User: A loop proline on the target, a probable molybdenum cofactor guanylyltransferase, has a cluster of aromatic rings from my 66-residue minibinder against it.

Target: METLTTFILCGGKSSRMQSEKGLVLFQHKPFIEHIIQAILPITEQIKLITASKEYDYLPYEKIPDLVLDKGPLGGIYTALSHSETEFNLILSCDIPLISTELLQELISKHTEEAGITVFASESKTHPLIGIYSKKILPIIKSAIEADELKMMDLLAKVPHQILNIEESENFHLTNINSADELNDLNINLS

Starting binder: LSDIKLNKAQAEAVIEYIRRNPRLRKFARYFEKMVAGFSDEVVERLLRFAEFVGVAPEIRELLRRN

Modelled complex:
Amino acid sequence: METLTTFILCGGKSSRMQSEKGLVLFQHKPFIEHIIQAILPITEQIKLITASKEYDYLPYEKIPDLVLDKGPLGGIYTALSHSETEFNLILSCDIPLISTELLQELISKHTEEAGITVFASESKTHPLIGIYSKKILPIIKSAIEADELKMMDLLAKVPHQILNIEESENFHLTNINSADELNDLNINLS
Amino acid sequence: LSDIKLNKAQAEAVIEYIRRNPRLRKFARYFEKMVAGFSDEVVERLLRFAEFVGVAPEIRELLRRN
């Protein structure tokens, strides 16, 4: 139960996209609150990777990025550098539809041999919904130093596990990145 | 309730409420630190937290009475 630390990547101050995404409202709640509510049945060890004071109302530790302008890989580097647990659940802040059931499946099926465990369907891999081992921290550090920031490139460099999901499950893993996507979501769910 | 700071009586009432509530007492140290800081946005952060955990009416009433 307490062998896993969860980090939500709320972005560094150097990324203008991440400073506002976690507080976007969906059904009258910020994205971040939807995500936390999905996590709470599993664990209360939740930390936010952010430099923004706008998250100070949430009673979870806020950890600013150790490196600037390195995208989500910078956030993962920060999370794994801070963490005291071998395995860490890494979540982006733009997945308001994430379900507790999928998170439980990820946790129960991950193997200790994998540096990264993520979901994939035939059409899509979700690297920012995954379990990351501290043991890959040196590889992540080297990638950041070389400015090699693509998540799929990282995945190819480490032992990893893909948990196959049906296409119908992609709905719960959807990144919401635009006003149009959010509006479509509100219409389809009302 | 537009005040941006808590007075001492308000702070003590809120901390006592949090300590006595089984769902919230795990956050007591977090709130003690928040209140001790006396930042310009403490009331706003408190009310946003109260909304997050579903006790906003109770917290607003504590602030009104003190």
């Amino acid at each position: 139960m307490e062998t896993l630390t969860t980090f939500i990547l709320c972005g560094g101050k150097s990324s203008r996209m991440q400073s506002e995404k976690g507080l976007v409202l969906f059904q009258h709640k910020p994205f971040i609150e939807h995500i936390i509510q999905a996590i709470l049945p599993i664990t209360e060890q939740i930390k936010l990777i952010t430099a923004s004071k706008e998250y100070d109302y949430l009673p979870y530790e806020k950890i600013p990025d150790l490196v600037l302008d390195k995208g989500p890989l910078g956030g993962i580097y920060t999370a794994l550098s801070h963490s005291e647990t071998e395995f860490n659940l890494i979540l982006s802040c733009d997945i308001p539809l994430i379900s507790t059931e999928l998170l439980q499946e990820l946790i129960s099926k991950h193997t200790e041999e994998a540096g990264i465990t993520v979901f994939a369907s035939e059409s899509k891999t979700h690297p920012l919904i995954g379990i990351y081992s501290k043991k890959i921290l040196p590889i992540i550090k080297s990638a950041i130093e070389a400015d090699e920031l693509k998540m799929m490139d990282l995945l190819a460099k480490v032992p990893h596990q893909i948990l196959n999901i049906e296409e119908s499950e992609n709905f719960h893993l959807t990144n919401i990145n635009s006003a149009d996507e959010l509006n479509d979501l509100n219409i389809n769910l009302s | 309730l537009s005040d941006i700071k808590l007075n001492k009586a308000q702070a003590e009432a809120v901390i006592e409420y949090i300590r006595r509530n089984p769902r919230l007492r795990k956050f007591a140290r977090y709130f003690e630190k928040m209140v001790a800081g006396f930042s310009d946005e403490v009331v706003e952060r408190l009310l946003r937290f109260a909304e997050f955990v579903g006790v906003a009416p109770e917290i607003r009433e504590l602030l009104r009475r003190n």

How do they fit together?

Reply: All structures and effects here come from computation, not experiment. That proline, Pro59, meets Phe27 and Tyr30 from binder helix 2, and Phe49 and Phe52 from helix 3. The binder's Arg45 and Arg48 lie against target Tyr57, while its Lys26 forms a salt bridge with target Glu44.

User: What does the binder mutation F27L do to the contact with target Pro59?

Reply: It is predicted to impair binding, and no reliable pose emerges. Leucine probably cannot replace a flat aromatic face against the proline ring.

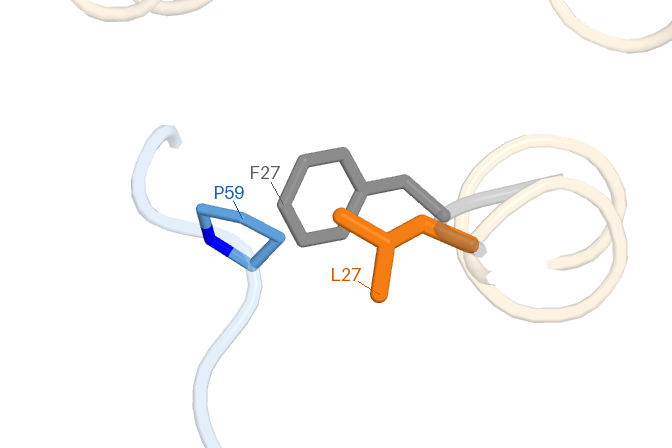
F27L beside target Pro59, with the old side chain gray, the new one orange and the target blue. Each close-up shows one of several predicted models, with close polar atoms joined by dashes; some don't hold up in repeat predictions, and the text doesn't count them.

User: Tyr30 touches target Pro59 and hydrogen-bonds to the backbone of Asp56 and Leu58. What about Y30H?

Reply: Predicted binding is about unchanged, so the start remains the current lead. Histidine bonds to the target backbone at Asp56 and Tyr57 and touches Tyr57 and Pro59, while binder Arg45 loses Tyr57. One polar ring seems able to stand in for another.

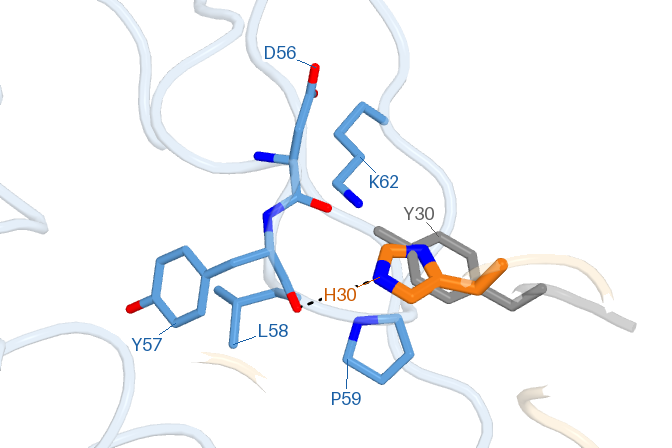
Y30H with target Asp56, Tyr57, Leu58 and Pro59.

User: And R45H, where helix 3 meets target Asp56 and Tyr57?

Reply: This mutant comes out far ahead in the prediction and becomes the current lead. His45 keeps both partners. Binder Phe31 and Met34 now reach target Pro59 and Asp56, respectively, although Phe52 loses target Tyr60. The compact ring may let the helices settle closer.

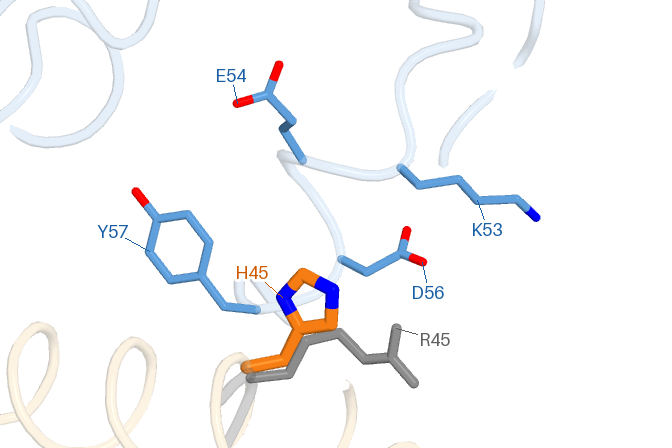
R45H with target Lys53, Glu54, Asp56 and Tyr57.

User: Arg48, a turn along, rests on target Tyr57. How does R48I fare?

Reply: It is computed to be strongly unfavorable, with no dependable pose. Short, branched isoleucine may lack arginine's ability to lay a long, charged side chain along the tyrosine.

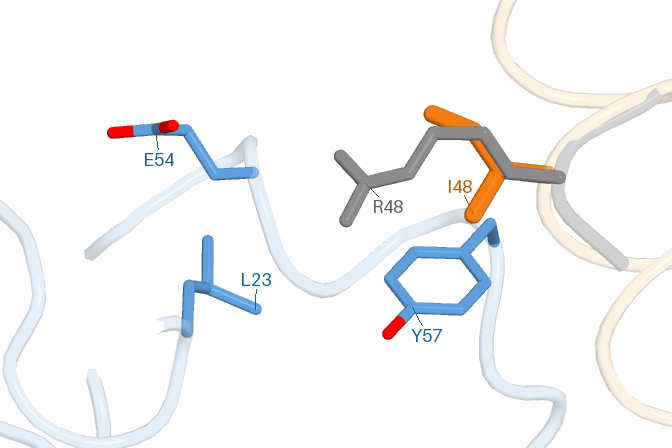
R48I with target Leu23, Glu54 and Tyr57.

User: What if R48W offers that tyrosine a ring?

Reply: That is predicted to diminish binding greatly, and the binder's placement is uncertain. Aromatic bulk apparently does not substitute for flexibility and charge.

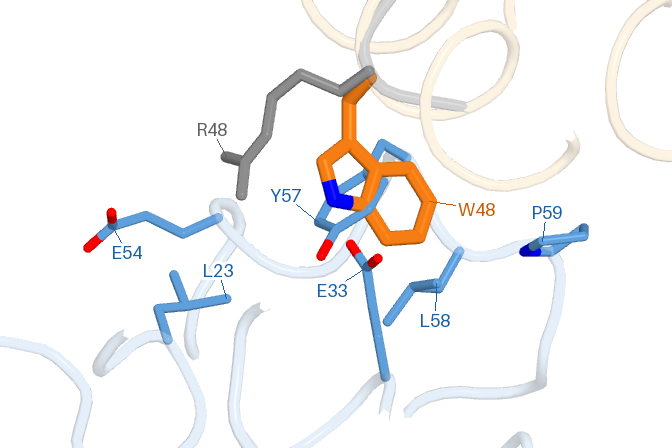
R48W with target Leu23, Glu33, Glu54 and Tyr57.

User: How about F27I, at the helix 2 contact with target Pro59?

Reply: It comes out far behind in the prediction, without a convincing pose. As with leucine, the missing ring is a likely cause.

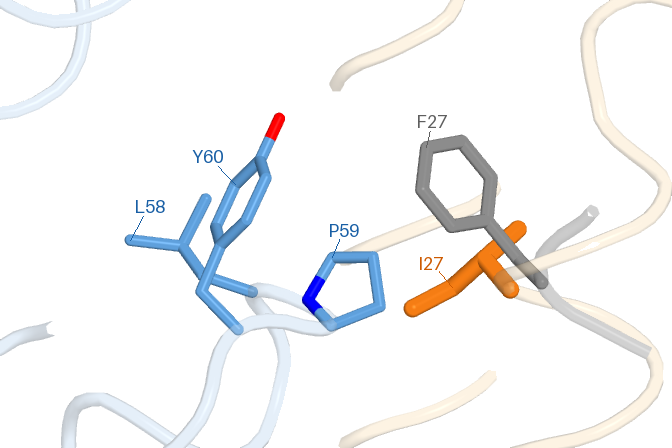
F27I with target Leu58, Pro59 and Tyr60.

User: Phe52 now sits against target Glu33, Ile36 and Leu58. What does F52L do?

Reply: It is predicted to impair binding severely. No trustworthy pose shows why, but leucine may be too small to span this patch between the target's helix and loop.

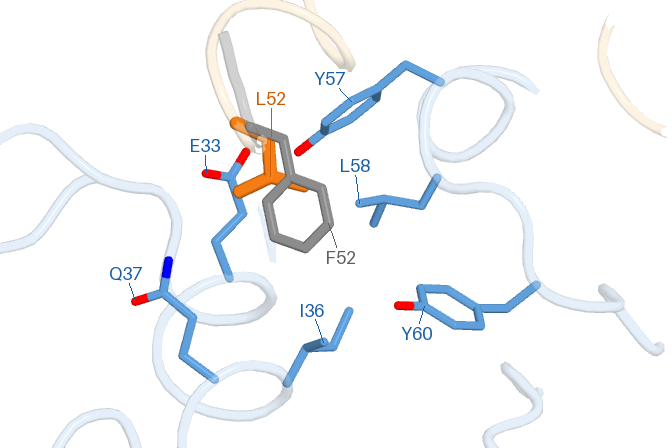
F52L with target Glu33, Ile36 and Leu58.

User: Phe31 on helix 2 touches target Pro59. What about F31W?

Reply: This is predicted to improve binding, so it joins R45H in the current lead. Trp31 lies against target Tyr57 instead, and binder Met34 loses target Asp56. The larger ring plausibly gains more from covering the tyrosine than it gives up.

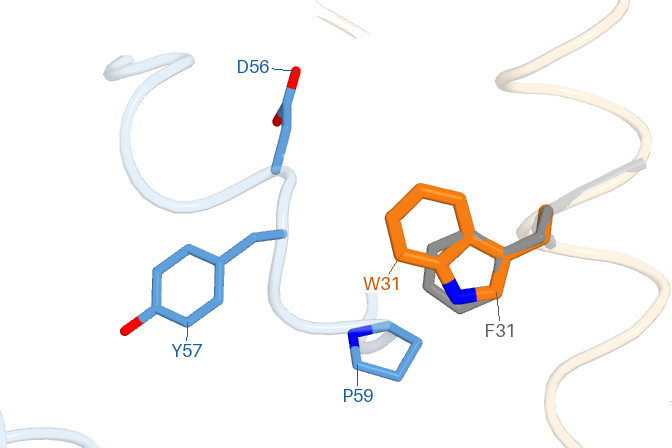
F31W with target Asp56, Tyr57 and Pro59.

User: With Trp31 sharing Arg48's contact on target Tyr57, how does R48I do?

Reply: It again falls far behind in the prediction, with no settled pose. Tryptophan does not appear to make the arginine dispensable.

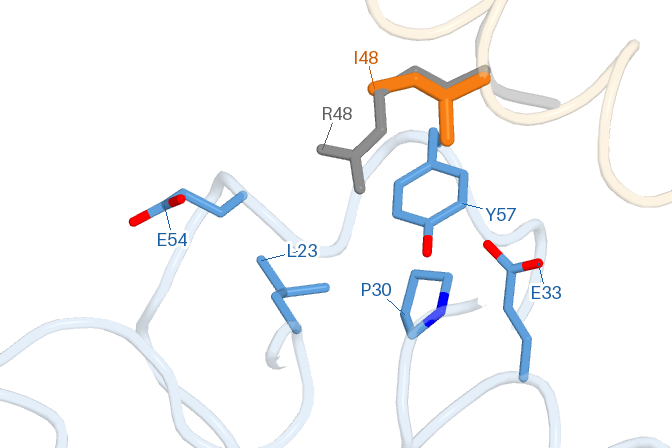
R48I with target Leu23, Pro30, Glu33, Glu54 and Tyr57.

User: And F27Y, adding a hydroxyl to the ring on target Pro59?

Reply: It is computed to be roughly neutral, and Phe27 stays. Tyrosine keeps Pro59 and adds packing and a hydrogen bond with target Tyr60. The ring seems to be what matters, and the new bond may only repay the cost of taking the hydroxyl out of water.

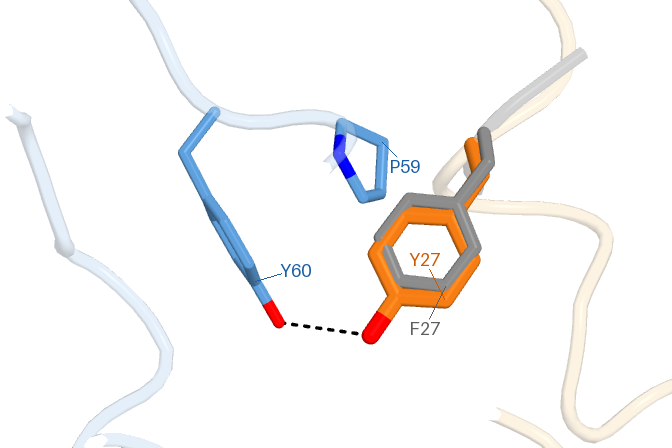
F27Y with target Pro59 and Tyr60.

User: What happens with R48L, at the arginine on target Tyr57?

Reply: Binding is predicted to diminish sharply, and the pose is unresolved. Leucine suits helices well, so isoleucine's weaker helix preference is unlikely to explain this position.

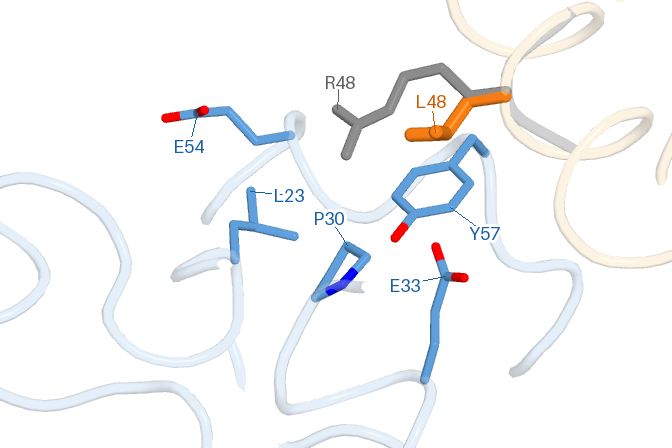
R48L with target Leu23, Glu33, Glu54 and Tyr57.

User: And R48F, facing the same tyrosine?

Reply: It is computed to be highly unfavorable, with no reliable placement. Like the other replacements, it removes a positive charge near target Glu33 and Glu54, which may matter even without a modelled salt bridge.

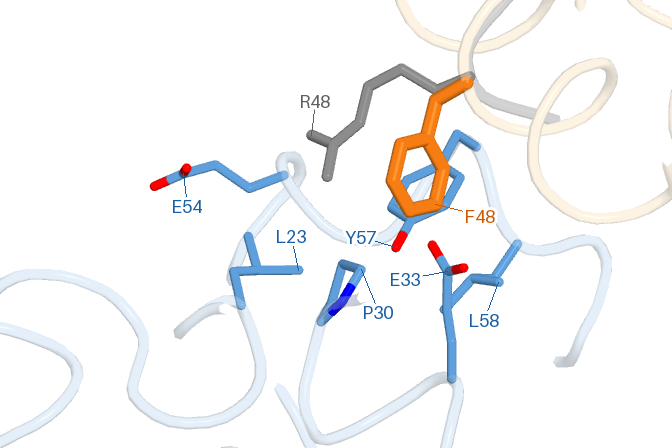
R48F with target Glu33, Glu54, Tyr57 and Leu58.

User: Ile15 on helix 1 has no lasting contact with the target. What does I15V do?

Reply: It is predicted to boost binding and is carried into the current lead. Val15 makes no steady contact either, but binder His45 gains a hydrogen bond to the backbone of target Lys53, while Tyr30 loses its bond and packing with target Leu58. The binder's helices might repack slightly, though the contacts do not clearly explain the gain.

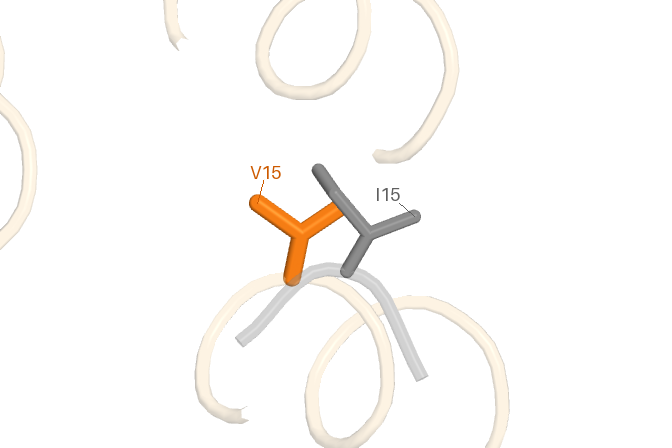
I15V, with no target residue near enough to draw.

User: Phe49 on helix 3 leans on target Pro59. How about F49M?

Reply: The mutant comes out far behind in the prediction and lacks a credible pose. Flexible methionine probably gives the proline a poorer surface than a rigid ring does.

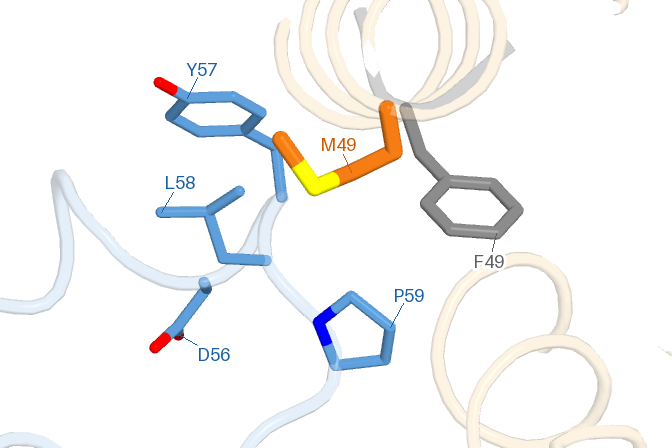
F49M with target Asp56, Tyr57, Leu58 and Pro59.

User: Glu41 on helix 3 only grazes target Lys53. What does reversing its charge with E41K do?

Reply: It comes out about level in the prediction, so Glu41 stays. Lys41 forms a salt bridge with target Glu54, but water probably screens such a pair at the interface's edge.

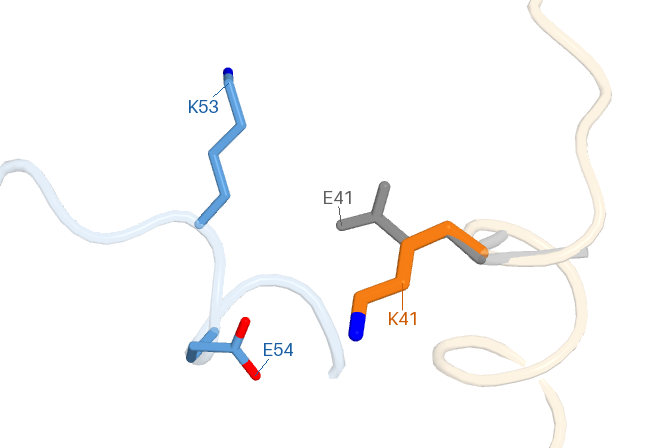
E41K with target Lys53 and Glu54.

User: With Val15 in place, what does R48I do at target Tyr57?

Reply: It is predicted to impair binding greatly. Ile48 touches target Glu33 and Tyr57, but the binder shifts. Its Lys26 loses the salt bridge to target Glu44, and Tyr30 leaves target Pro59 for Asp56 and Tyr57, moving its backbone hydrogen bond from the former to the latter. Arginine may therefore help hold the whole binder in register.

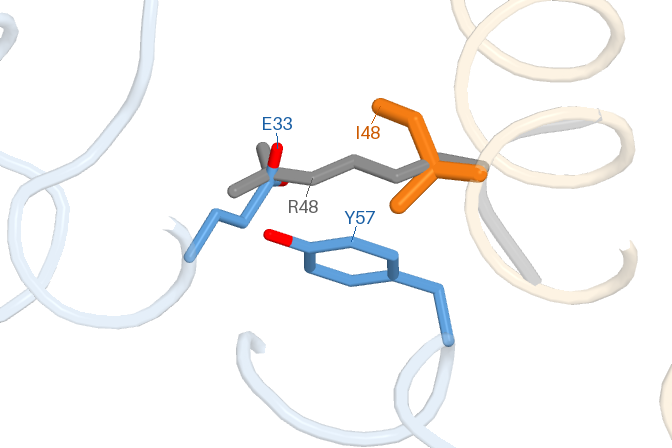
R48I with target Glu33 and Tyr57.

User: What about F52R, against target Glu33, Ile36 and Leu58?

Reply: It is computed to be very unfavorable, leaving the pose in doubt. Arginine could in principle pair with the glutamate, but its charge likely suits the two hydrophobic residues poorly.

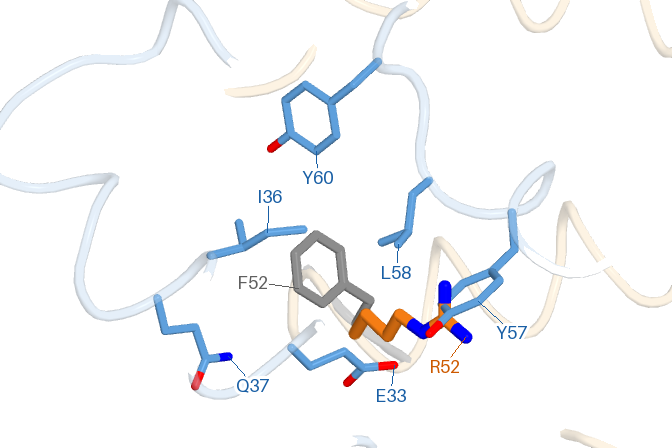
F52R with target Glu33, Ile36 and Leu58.

User: Which design is best overall?

Reply: The one combining I15V, F31W and R45H, which comes out far ahead of the start in the prediction and has a confidently modelled interface.

Its sequence: LSDIKLNKAQAEAVVEYIRRNPRLRKFARYWEKMVAGFSDEVVEHLLRFAEFVGVAPEIRELLRRN

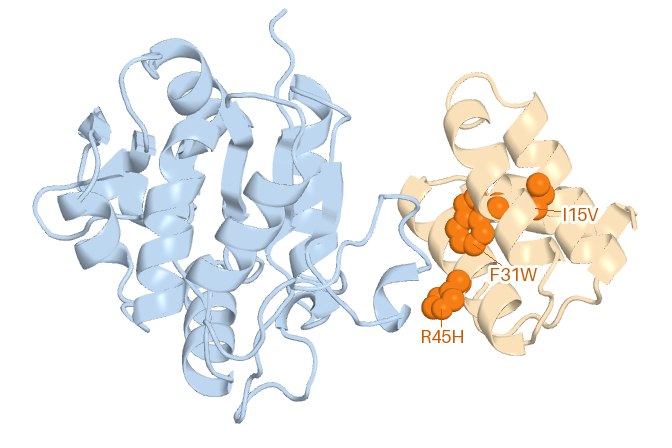
The whole complex, with the target pale blue, the binder pale orange and the mutated side chains as orange spheres.

User: So what does this target want from a binder?

Reply: The predictions favor rings around target Pro59: phenylalanine or tyrosine at binder position 27, phenylalanine at 49, and tyrosine or histidine at 30, which also bonds to the target backbone. Around target Tyr57, they favor histidine at 45, tryptophan at 31 and arginine at 48. Binder Phe52 covers target Glu33, Ile36 and Leu58, and valine is preferred to isoleucine at 15, away from the interface. Binder Lys26 pairs with target Glu44, though no mutant tests it.

They argue against nonaromatic residues at 27 and 49, leucine or arginine at 52, and hydrophobic replacements for Arg48. Extra polar contacts from positions 27 and 41 leave predicted binding about the same.